# Reading a nanobody interface with Enterocin A Immunity

A tyrosine on a helix, flanked by both polar and greasy side chains, is the landmark of this site on Enterocin A Immunity from Leuconostoc fallax. The binder is a 125-residue nanobody. Every structure and every shift in binding here comes from computation, not experiment.

Target sequence: MNKKDTALFSAIDIAYNDPDVKDNADLARILLNSAKALENGVNRQTIKTKLNNAIVGYSLTHNMKLPAAIVKLHQIISPSAEFSRGIPAIGQWLSR

Starting nanobody: QVQLQESGGGLVQAGGSLRLSCAASGHTLNIHRMGWFRQAPGKEREFVGAIDWRDGSTSYADSVKDRFTISRDNAKNTVYLEMNNLKPEDTAVYYCAAALLSGASMRDQSGIAYWGQGTQVTVSS

Residues are numbered sequentially along each chain, without an antibody numbering scheme. The nanobody starts out gripping mainly through CDR3: L100 rests against target F9, A35, K36 and E39, while L101 meets target D13, Y16, L32 and A35. Each round changes the nanobody and compares it with the parent sequence, the best design so far.

## Round 1

Q: Which better describes the L100S variant in the prediction: a stronger binder than the parent sequence, or a weaker one?

A: A weaker one. Serine hydrogen-bonds to target E39 but gives up leucine's packing against F9, A35 and K36. Nanobody L101 now reaches target F9, and Y114 bonds to target E39, yet these gains apparently cannot replace the hydrophobic bulk.

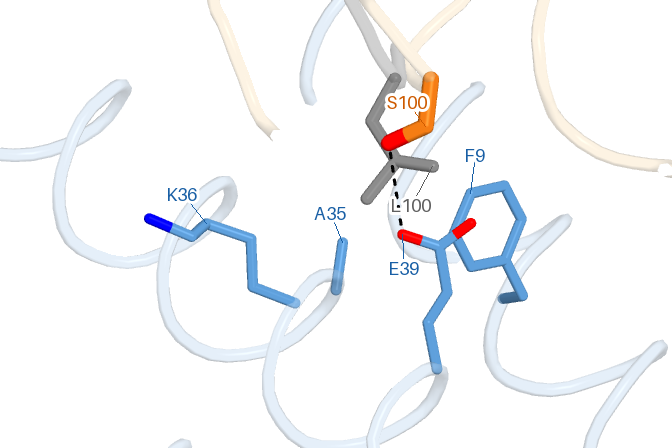
L100S beside target F9, A35, K36 and E39, with the old side chain gray, the new one orange and target residues blue. Each close-up shows one of several predicted models, with close polar atoms joined by dashes; some don't hold up in repeat predictions, and the text doesn't count them.

## Round 2

Q: Can you tell me whether G103H/A104V/Y114A is predicted to improve or worsen binding?

A: It worsens it greatly, and the nanobody cannot be placed reliably. In the parent, the G103 backbone bonds to target N17 and K22, A104 lies against target Y16, and Y114 skims the surface. Larger side chains may crowd this stretch of CDR3, but no change is isolated.

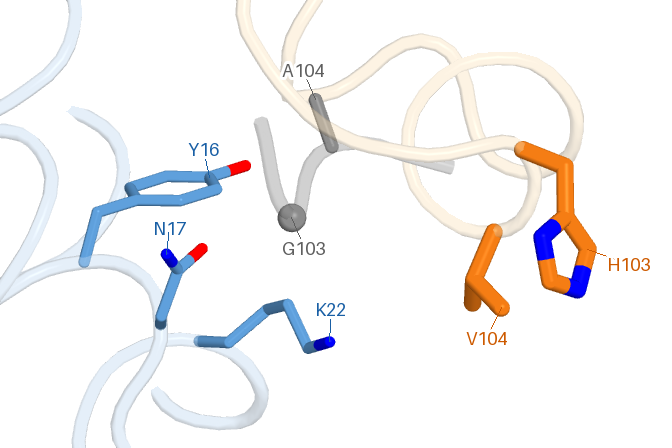
G103H and A104V laid onto the earlier pose, near target Y16, N17 and K22.

## Round 3

Q: Could you assess whether S102G makes a better or a worse binder in the model?

A: A far worse one, with no dependable pose. S102 hydrogen-bonds to target D13 and N17, and its backbone also bonds to D13. Glycine removes the hydroxyl and adds flexibility, probably loosening an anchor of CDR3.

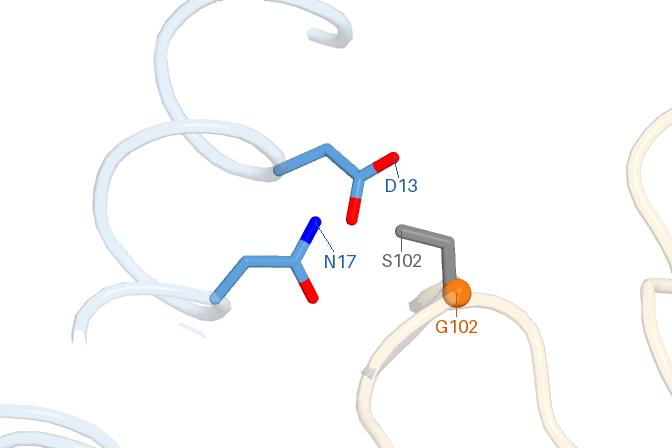
S102G with target D13 and N17.

## Round 4

Q: Is the L100I variant expected to bind more strongly or more weakly than the parent sequence?

A: More strongly, so it becomes the parent. Isoleucine meets the same target residues as leucine: F9, A35, K36 and E39. The extra contacts of nanobody L101 and Y114 seen in round 1 return, this time with hydrophobic bulk retained. The branched side chain may simply fit this patch better.

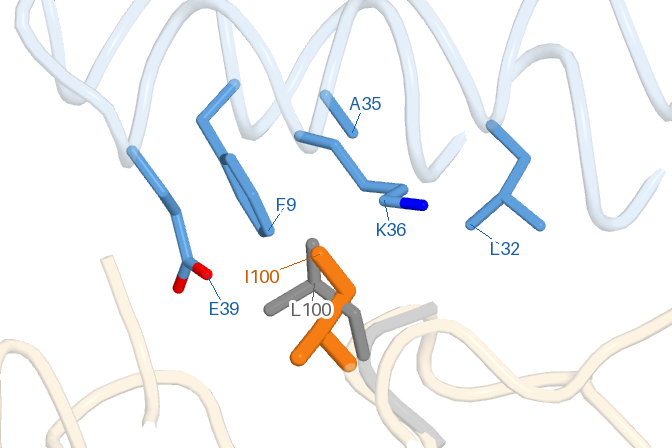
L100I among target F9, L32, A35, K36 and E39.

## Round 5

Q: Does S105R/S110Y improve or worsen predicted binding?

A: It worsens it greatly. The nanobody adopts a different pose. Position 110 in CDR3, which only brushed target L32, now sets its tyrosine against target D26, R29 and I30, while position 105 still finds no lasting partner. The new placement seems poorer, but neither change can be blamed separately.

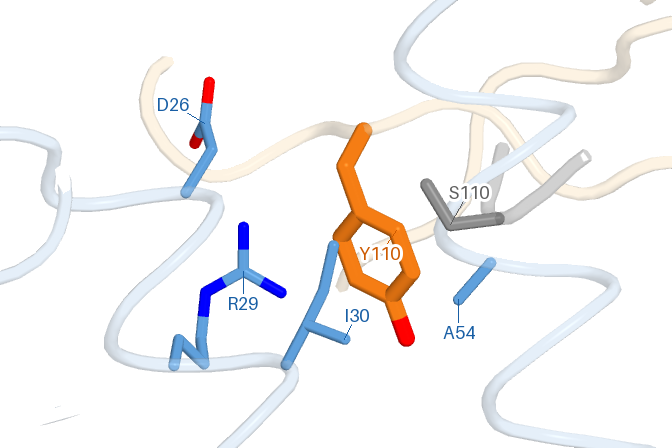
S110Y near target D26, R29, I30 and A54, with the old binder laid onto the new pose.

## Round 6

Q: Could I trouble you to assess whether H27N gives a better or a worse modelled binder?

A: Neither; it stays comparable, and the parent stands. Histidine and asparagine at this CDR1 position both just graze target E39, so little seems to be at stake.

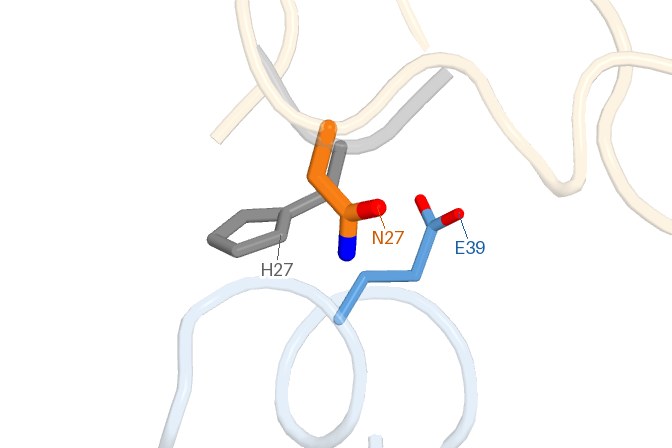
H27N next to target E39.

## Round 7

Q: Which better describes D52N/S110R/G111T: a stronger predicted binder, or a weaker one?

A: Neither; it binds about equivalently and is not kept. Position 52 in CDR2 stays off the target, while R110 and T111 touch it only lightly. Nanobody L101, G103 and A104 lose their contacts with target F9, K22 and Y16, respectively. The contacts do not explain why those losses cost so little.

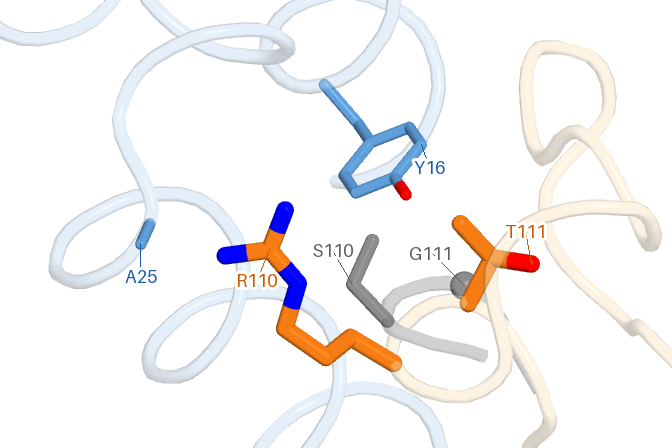
G111T and S110R near target Y16 and A25.

## Round 8

Q: Can you tell me whether N30G/L101M/G103W improves or worsens computed binding?

A: It worsens it greatly, leaving the pose uncertain. All three positions serve the parent's interface: N30 in CDR1 touches target F9 and bonds to E39, L101 covers the patch around target Y16, and the G103 backbone bonds to target N17 and K22. Tryptophan may be too bulky there, though any of the changes could contribute.

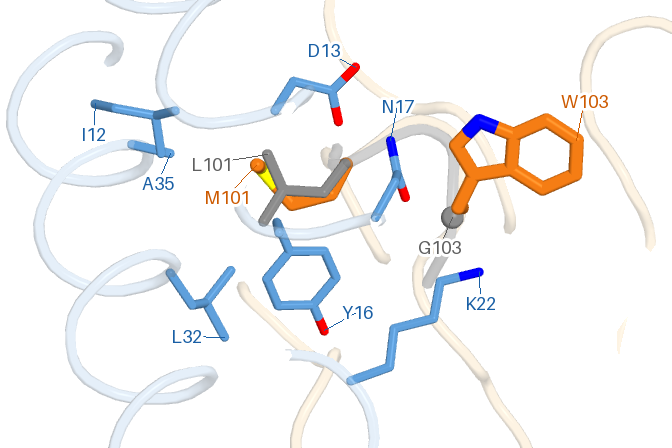
L101M and G103W near target D13, Y16, N17, K22, L32 and A35.

## Round 9

Q: Is H27N/S105R/G111A expected to make a better or a worse binder?

A: A better one, and all three changes enter the parent. Where S105 had no partner, arginine forms a salt bridge with target D23 and lies along K22, despite their like charges. N27 and A111 remain marginal contacts. The salt bridge is a plausible cause, but arginine made none in round 5, so context appears to matter.

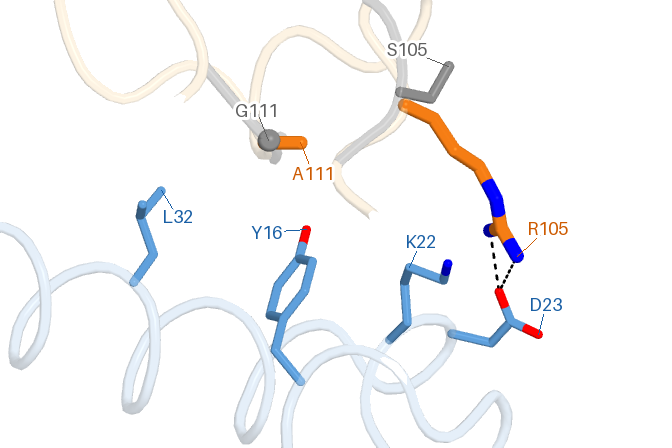
S105R and G111A with target Y16, K22, D23 and L32.

## Round 10

Q: Does the model rate G103I/I112P/Y114F stronger or weaker than the parent sequence?

A: Far weaker, and it settles on no trustworthy placement. Isoleucine adds bulk where G103 approaches target N17 and K22. Proline constrains the backbone near target L32, and phenylalanine lacks the hydroxyl that suits Y114's bond to target E39. Each variant replacing G103 has fared badly, though always with other changes present.

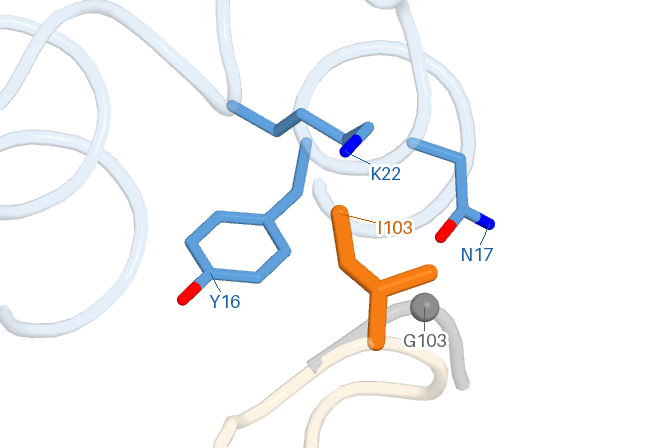
G103I near target Y16, N17 and K22.

## Round 11

Q: Can you tell me whether R105W should improve or worsen binding, going by the prediction?

A: It worsens it. Tryptophan loses both the salt bridge to target D23 and the contact with K22, and finds no substitute. Nanobody L101 also slips off target A35. This suggests that position 105 benefits from a long, positive side chain more than from size alone.

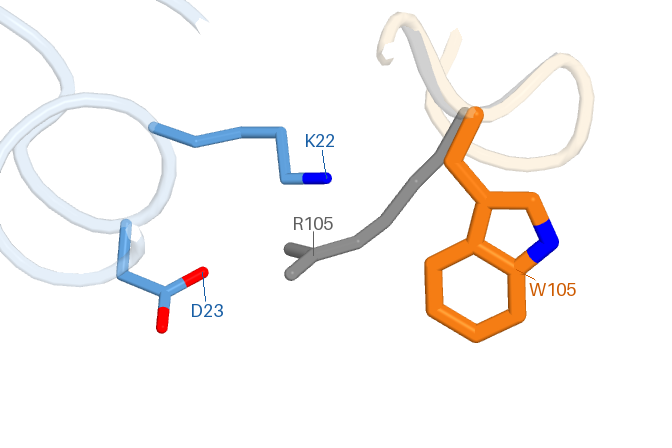
R105W beside target K22 and D23.

## Round 12

Q: Could you assess whether S102G turns the current parent into a better or a worse predicted binder?

A: A far worse one. This time the backbone bond to target D13 survives, but the side-chain bonds to D13 and N17 are gone. Together with round 3, this points to the serine hydroxyl as central to the interface.

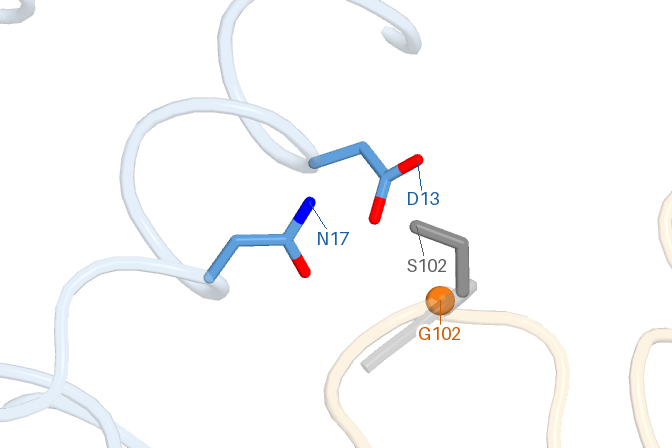
S102G alongside target D13 and N17.

## Round 13

Q: Which better describes A113E in the model: a stronger binder, or a weaker one?

A: A much weaker one. Alanine nestles against target K36 and hydrogen-bonds to it through the backbone. Glutamate touches target L32 and K36, but loses that bond and forms no salt bridge. A nearby lysine does not guarantee a charge pair, and this spot probably needs a small side chain.

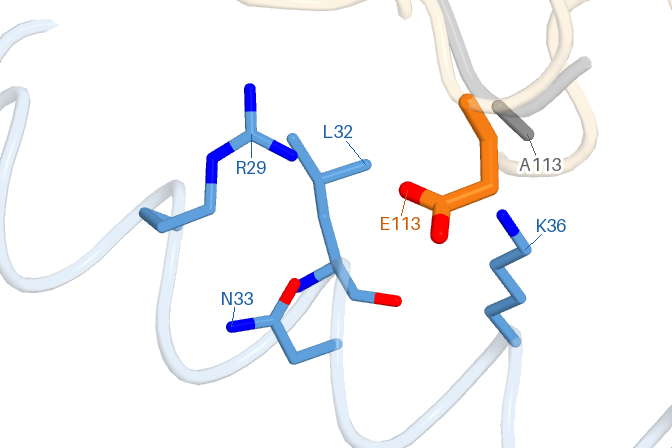
A113E among target R29, L32, N33 and K36.

## Round 14

Q: Does N27H/L29F/D52R improve or worsen expected binding?

A: Neither; it looks neutral, so the parent stays. Nanobody H27 grazes target E39 as asparagine did, F29 gains only a faint touch of target M1, and R52 stays clear of the target. These positions seem too peripheral to matter much.

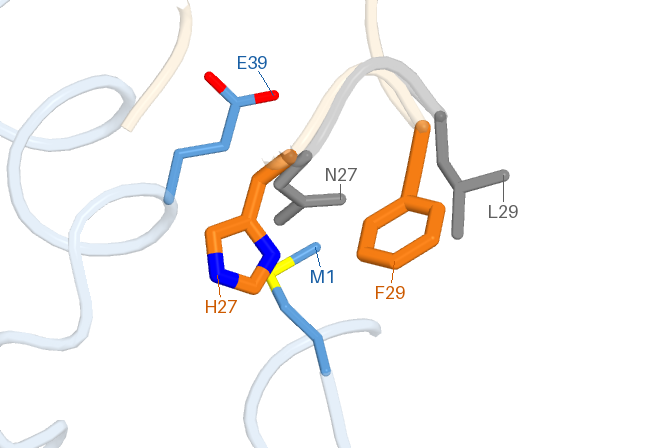
N27H and L29F near target M1 and E39.

## Round 15

Q: Would I100D/S102H/A113E give a better or a worse computed binder?

A: A far worse one, without a credible pose. Aspartate brings negative charge to the patch by target F9 and E39, and histidine replaces the serine that bonds to target D13 and N17. A113E is already very costly alone, so the harm from the other two cannot be separated out.

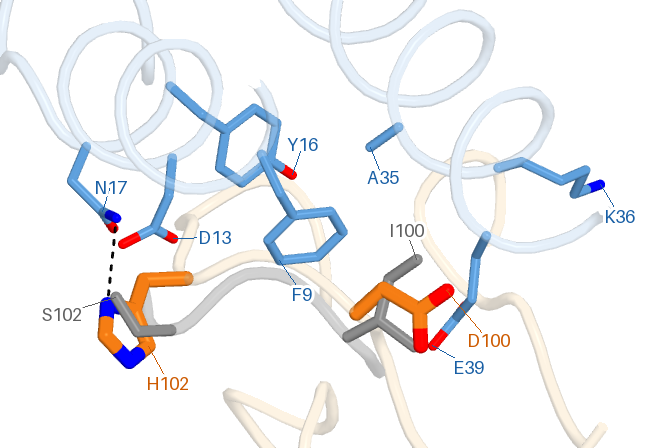
I100D and S102H near target F9, D13, Y16, N17, A35, K36 and E39.

## Round 16

Q: Is N27H/L101I predicted to be stronger or weaker than the parent sequence?

A: Far weaker. Position 27 remains a glancing contact and made little difference in rounds 6 and 14, which implicates L101I. Isoleucine keeps target D13, Y16 and L32 but loses F9 and A35. Branching closer to the backbone, it apparently cannot span the patch as leucine does.

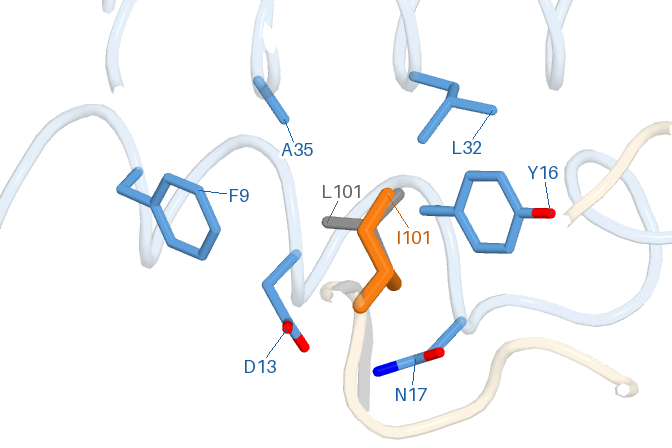
L101I among target F9, D13, Y16, N17, L32 and A35.

## Round 17

Q: Can you tell me whether Q109E/S110Y improves or worsens modelled binding?

A: It improves it, and both changes are kept. Where serine only brushed target L32, Y110 rests on target A25 and A28 and hydrogen-bonds to the K22 backbone. Position 109 stays off the target. Nanobody I100 trades target E39 for L32, Y114 gains target K36, and R105's charge no longer sits close to target K22.

Tyrosine plausibly drives the gain, but it is not isolated. The contacts do not explain why the same substitution accompanied a different pose in round 5, where nanobody positions 27, 109 and 111 differed.

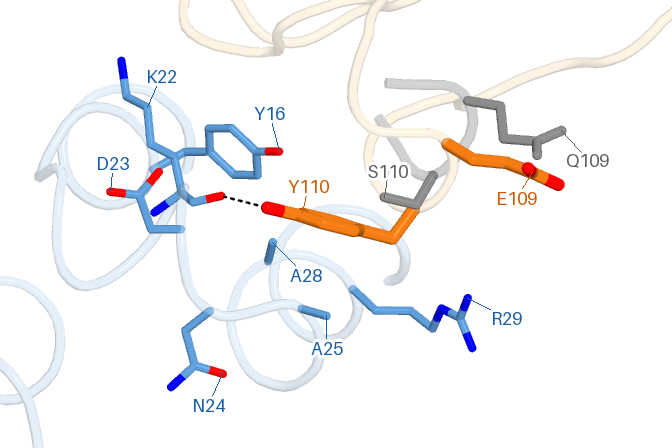
S110Y and Q109E near target Y16, K22, D23, A25 and A28.

## What this target wants

The best design overall carries H27N/L100I/S105R/Q109E/S110Y/G111A. It is predicted to bind far better than the start, with a confidently modelled interface.

Final nanobody: QVQLQESGGGLVQAGGSLRLSCAASGNTLNIHRMGWFRQAPGKEREFVGAIDWRDGSTSYADSVKDRFTISRDNAKNTVYLEMNNLKPEDTAVYYCAAAILSGARMRDEYAIAYWGQGTQVTVSS

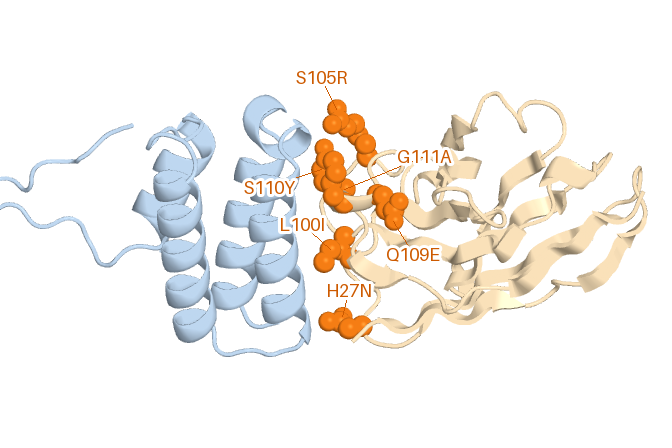
The final complex, with the target pale blue, the nanobody pale orange and side chains that differ from the start as orange spheres.

The predictions favor a hydrophobic CDR3 core of precise shape: isoleucine at 100 against target L32, A35 and K36, and leucine at 101 reaching from F9 to Y16 and L32. Beside it, they favor serine at 102 for target D13 and N17. Small residues at 103, 104 and 113 appear to let the loop approach target N17, Y16 and K36, although only 113 is tested alone.

Around that core, the favored design pairs R105 with target D23 and lays Y110 over target A25 and A28, both contacts depending on the surrounding sequence. Nanobody N30 and Y114 hydrogen-bond to target E39, while positions 27, 29 and 52 seem tolerant.

The predictions argue against a small polar residue at 100, isoleucine at 101, glycine at 102, tryptophan at 105, glutamate at 113 and, less certainly, bulk at 103.